# Nanobody replacements along the helix and strands of HypA

The nanobody covered a surface of the hydrogenase maturation factor HypA from *Suipraeoptans intestinalis* where a helix lay beside beta strands and their adjoining loops. Every structure here was predicted, and each statement about binding came from scoring those modelled interfaces, not from measurement.

Target sequence: MHELGIVFEIVKKLDEVVRQSGIDPSEIAEILLELGEASTIVPKYLKECWPAATDGTEFEHVEMEIQVVTATVRCKQCGKVYEYLNQGKVCPGCGSEACSIVTGREFYLKEIHLFYEEEEV

Starting nanobody: EVQLVESGGGLVQPGGSLRLSCAASGRTFSLHDMAWFRQAPGQEREFVAGISGLDGKTLYADSVRGRFTNSRDNSKNTLYLQMNSLRAEDTAVYYCAALRYIPIFFTTNPESYDYWGQGTLVTVSS

Numbering ran sequentially along each chain, without an antibody scheme. The binder's CDR3 formed backbone hydrogen bonds with target strand residues F107 and L109, while CDR1 and CDR2 met the helix around K13, E16 and Q20. Each variant was built from, and compared with, the best design so far, called the parent sequence.

## The helix face and the CDR3 loop

L54F in CDR2, together with I104S in CDR3, was predicted to be very harmful. Binder L54 had rested on target K13 and E16, and I104 had fitted against I10, F107 and Y108 while pairing its backbone with F107. The variant could not be placed reliably. A small polar serine probably filled that hydrophobic site poorly, although the phenylalanine may have contributed.

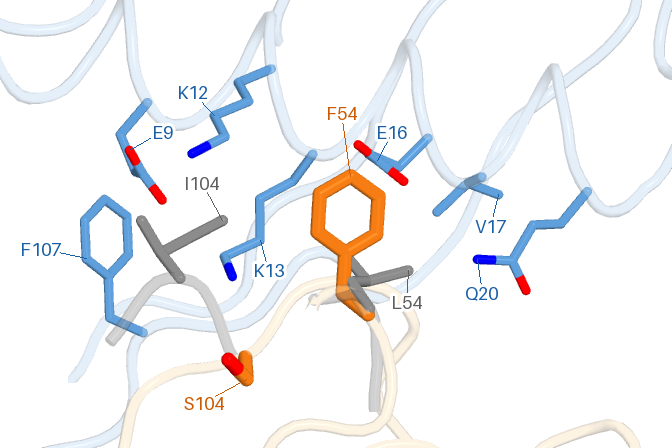
L54F and I104S are laid onto the parent's pose near target K13, E16 and F107, with old side chains gray, new ones orange and target residues blue. The close-ups each come from a single predicted structure, whose polar contacts are dashed; the discussion ignores those that don't recur across predictions.

With the CDR3 replacements F105H and E111R, the binder was predicted to bind far more weakly. Its F105 had touched target I6 and F107, and E111 had formed a salt bridge with R74 and lain against target V102. No dependable binding mode emerged. Reversing the charge beside an arginine was a plausible cause, as was making the ring more polar.

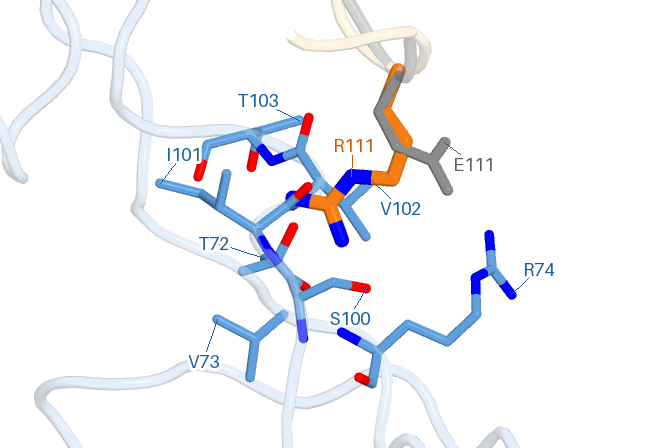
E111R is placed on the parent's pose beside target R74 and V102.

Combining L54E with F105L was expected to reduce affinity. Binder E54 gained a salt bridge with target R19, but lost the leucine's contact with K13 and sat near the similarly charged E16. Binder L105 kept target F107 and lost I6. Repulsion or thinner packing may have outweighed the new ion pair.

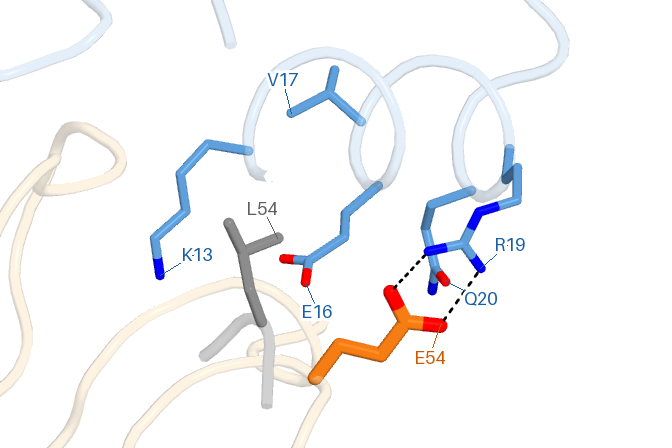
L54E is shown with target K13, E16 and R19.

The predicted effect of L54Y alone was negative. Leucine had spanned target K13 and E16, whereas tyrosine reached only E16, suggesting that the larger, flat side chain fitted this helix face less well.

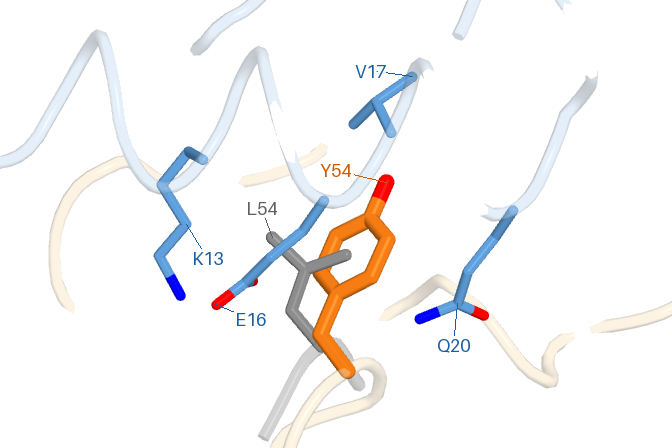
L54Y is shown near target K13, E16 and Q20.

Y101T plus E111L, both in CDR3, was expected to reduce affinity sharply. Binder Y101 had lain across target Y108 and K110, and the modelled complex became uncertain. Threonine was probably too short to cover that strand surface, and leucine could not keep the salt bridge with target R74. Their shares could not be separated.

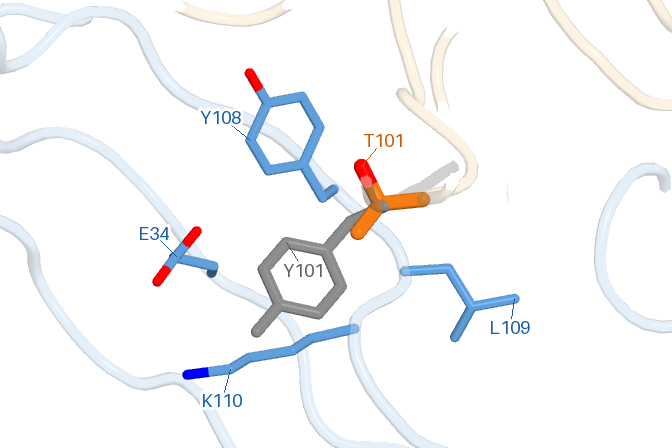
Y101T is shown with target Y108 and K110.

The CDR3 pair F105W and S112N was predicted to be harmful. Tryptophan kept target F107 but exchanged I6 for I41, and asparagine, like the serine before it, only grazed the target around Y108. Binder Y101 even gained a hydrogen bond to target E120, so the contacts did not clearly explain the decline.

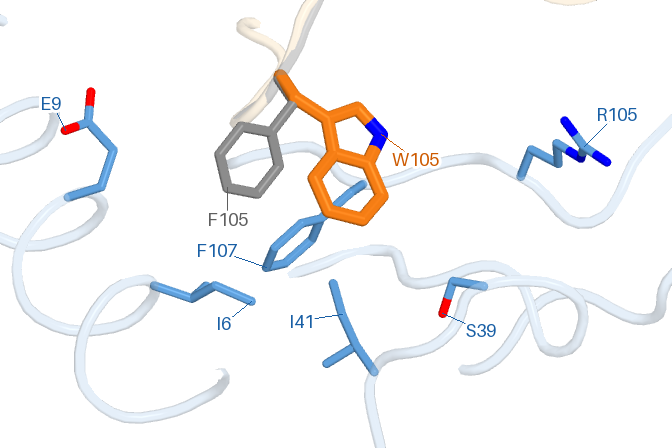
F105W is shown among target I6, I41 and F107.

## The strand pairing and its surroundings

A variant carrying I102V and N109Y in CDR3 was predicted to bind more tightly. Binder V102 kept the backbone hydrogen bond with target L109 and added packing against V17 and V121. Binder N109 had bonded to the backbone of target I101; the tyrosine instead lay against target R105 and hydrogen-bonded to it, a pairing well suited to an aromatic ring with a hydroxyl. Framework residue E44 gained a salt bridge with target K76, while binder E111 lost its bridge with R74. Either replacement could have driven the gain, and both entered the parent sequence.

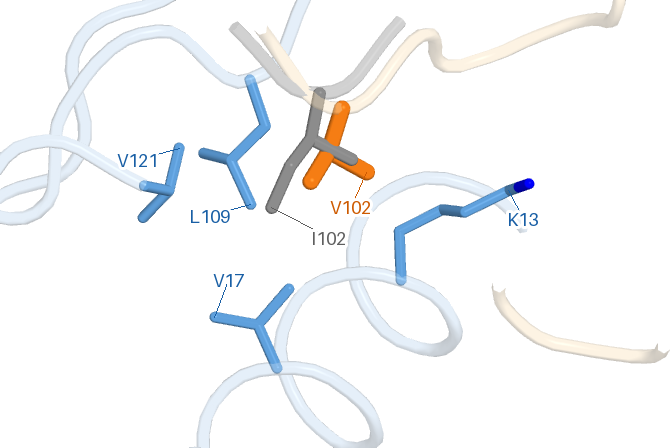
I102V is shown with target V17, L109 and V121.

On this parent, F105T was expected to reduce affinity. The phenylalanine had contacted target I6, E9 and F107, but threonine only brushed F107, and neighbouring binder I104 lost contact with E9. The smaller side chain apparently left this patch poorly covered in this sequence.

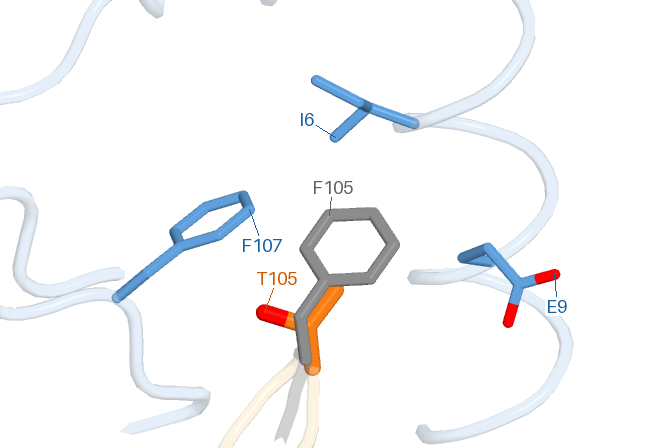
F105T is shown beside target I6, E9 and F107.

V102D had a strongly negative predicted effect. The valine had sat against target V17 and V121 while its backbone paired with L109, and with aspartate no trustworthy pose was found. Placing a charge among nonpolar side chains was probably costly, and aspartate also favours strand geometry less than valine.

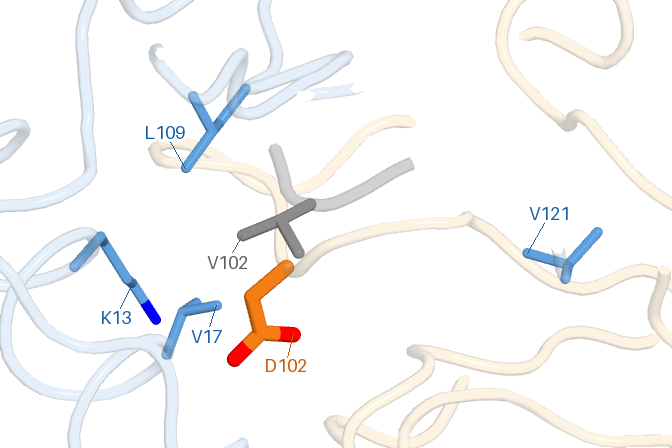
V102D is shown with target V17, L109 and V121.

When L31A in CDR1 accompanied E111K, the variant was predicted to bind much more weakly. Alanine retained little of the leucine's contact with target Q20. Lysine gave up the glutamate's packing on target I101 and merely skimmed target V102. Salt bridges from binder E44 to target K76 and from binder R100 to target E120 also disappeared. A positive charge near target R105 may have unsettled the interface, though the alanine could share responsibility.

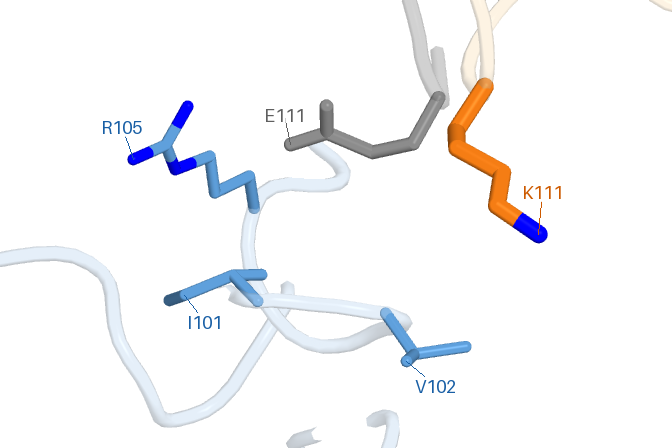
E111K is shown near target I101, V102 and R105.

G53A in CDR2, paired with V102I, was predicted to be harmless, leaving the parent sequence in place. Glycine had made no consistent target contact, and alanine only just reached Q20. Isoleucine preserved the valine's contacts with target V17, V121 and L109, as seemed reasonable for another branched hydrophobic residue.

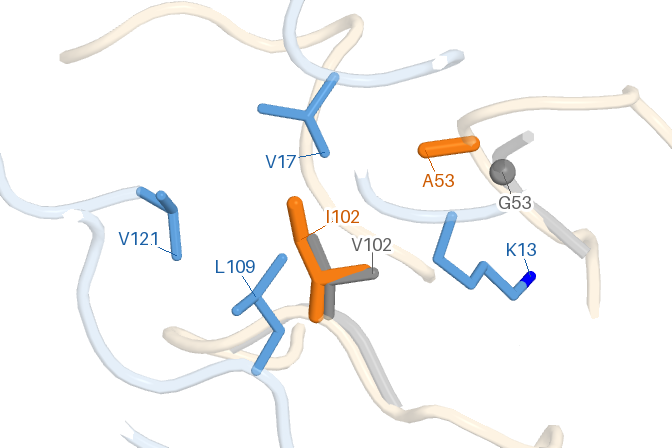
The variant with V102I and G53A is shown near target K13, V17, L109 and V121.

I104Y was predicted to be severely harmful. Binder I104 had nestled among target E9, I10, F107, Y108 and L109, with its backbone bonded to F107. The tyrosine variant had no convincing placement. Together with the earlier serine variant, this suggested a site between helix and strand that favoured a medium-sized aliphatic side chain.

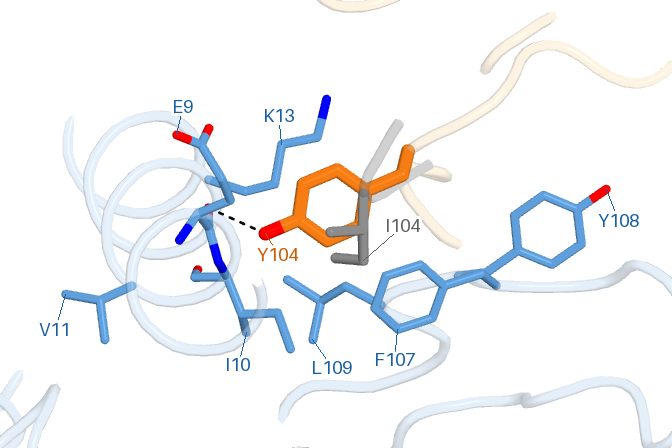
I104Y is shown among target E9, I10, F107, Y108 and L109.

For V102I combined with F105M, the predicted effect was negative. Binder I102 held on to target L109 and V121 but lost V17. Methionine kept target F107 without the phenylalanine's contacts to I6 and E9. Both positions therefore engaged the helix less, which may have accounted for the result.

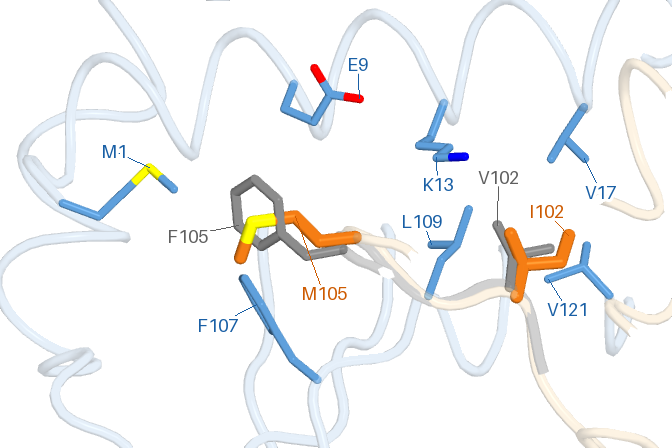
V102I and F105M are shown with target E9, V17, F107 and V121.

Y101M together with F105T was expected to enhance affinity. Methionine retained the tyrosine's contacts with target Y108 and K110 but released E120, and threonine touched only E9. Binder L99 gained packing on target Y108, binder V102 on target L109, and I104 on target K13, while the R100 salt bridge and the contact between binder V102 and target V17 were lost. Because F105T alone had been unfavourable on the same parent, methionine made the difference in that background, perhaps because its flexibility let CDR3 settle differently. Both replacements were carried forward.

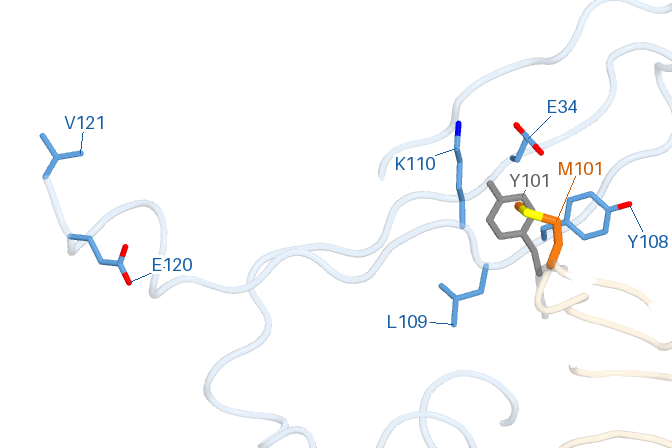
Y101M is shown with target Y108, K110 and E120.

## CDR2 and the flanks of the interface

The predicted effect of L54E with T105R was neutral, and the parent sequence was retained. Binder L54 had contacted target E16 and Q20, with a backbone hydrogen bond to Q20. Glutamate lost that bond and formed a salt bridge with K13, but remained close to the negative E16. Binder R105 paired with target E9 and reached F107. The new ion pairs may have been offset by repulsion and the cost of shedding water.

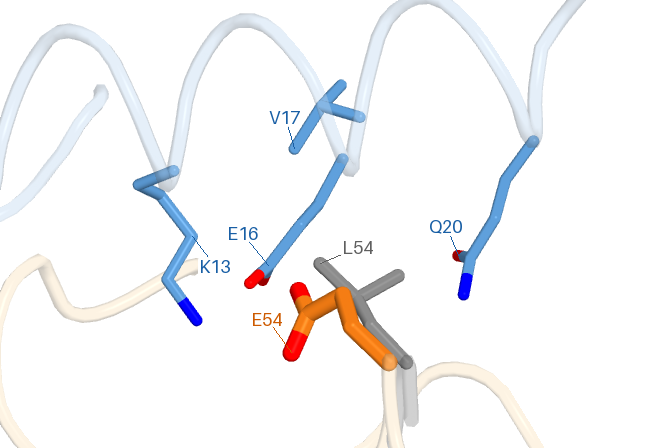
L54E is shown with target K13, E16 and Q20.

D55E in CDR2 plus Y109L in CDR3 was expected to reduce affinity greatly. Aspartate had been near the like charge of target E16, whereas glutamate lightly touched R19. Leucine still met target R105, as tyrosine had. Binder H32 gained helix contacts, but the salt bridge from E44 to target K76 and the packing of binder V102 on target L109 were lost. The binder may have shifted unfavourably, though neither replacement could be singled out.

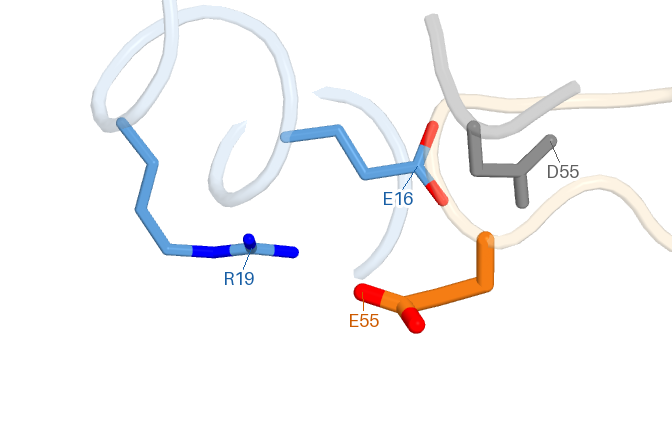
D55E is shown near target E16 and R19.

G53A by itself was predicted to be helpful, and it joined the parent sequence. Neither residue contacted the target consistently. Elsewhere, the backbone of binder P103 gained a hydrogen bond to target K13, and binder V102 lost its packing on target L109. These changes did not directly explain the gain. Alanine may have stiffened CDR2, an effect not apparent when it accompanied V102I on the earlier parent.

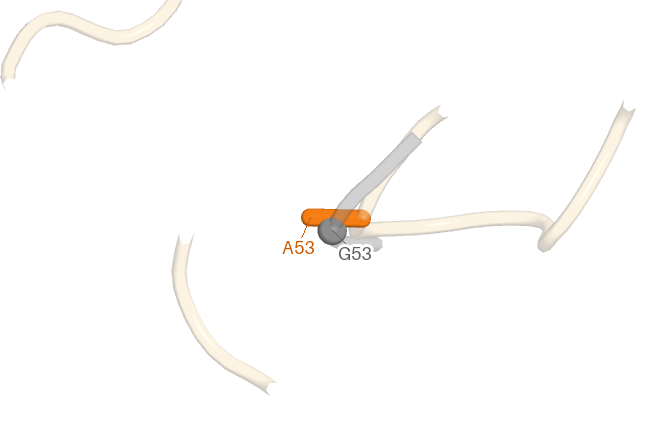
G53A is shown with no target residue near enough to be drawn.

S52L in CDR2 with E111D was predicted to bind far more weakly. Serine had only grazed target K13, while binder E111 had packed on target I101 and formed a salt bridge with target R105. The variant's position on the target was unresolved. Aspartate kept the charge but may have lacked the reach, or leucine may have crowded the helix.

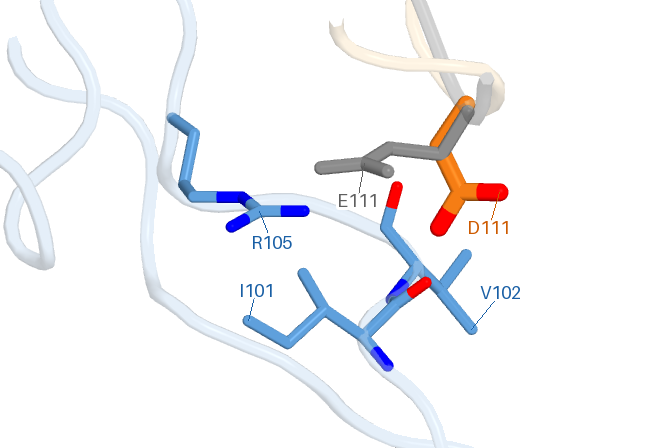
E111D is laid onto the parent's pose beside target I101, V102 and R105.

## The assembled interface

The best design carried G53A, Y101M, I102V, F105T and N109Y. It was predicted to bind much more tightly than the starting nanobody, and its interface was modelled with confidence.

Final nanobody: EVQLVESGGGLVQPGGSLRLSCAASGRTFSLHDMAWFRQAPGQEREFVAGISALDGKTLYADSVRGRFTNSRDNSKNTLYLQMNSLRAEDTAVYYCAALRMVPITFTTYPESYDYWGQGTLVTVSS

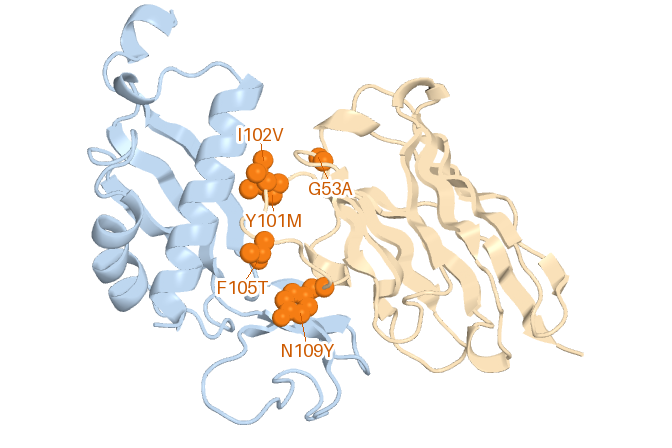
The final complex is shown with the target pale blue, the binder pale orange and side chains that differ from the start as orange spheres.

The predictions favoured a CDR3 anchored by backbone hydrogen bonds from binder position 102 to target L109 and from position 104 to target F107. Position 102 suited a branched hydrophobic residue such as valine, and aspartate was strongly disfavoured. Position 104 suited isoleucine between helix and strand; variants with tyrosine or serine there lost their pose. Binder L99, M101 and P103 covered target Y108, with the long, flexible methionine also reaching K110. Position 105 depended on context, since threonine was unfavourable alone but belonged to a better design alongside M101.

At the flanks, the predictions favoured binder Y109 and E111 against target R105, with framework E44 pairing with target K76. Every variant that replaced E111 fared far worse, even with aspartate, although each carried a second replacement. On the helix side, they favoured leucine at binder position 54 against target E16 and Q20, with alanine beside it at 53. Aromatic residues at 54 were best avoided, and variants that added salt bridges to the helix brought no predicted gain.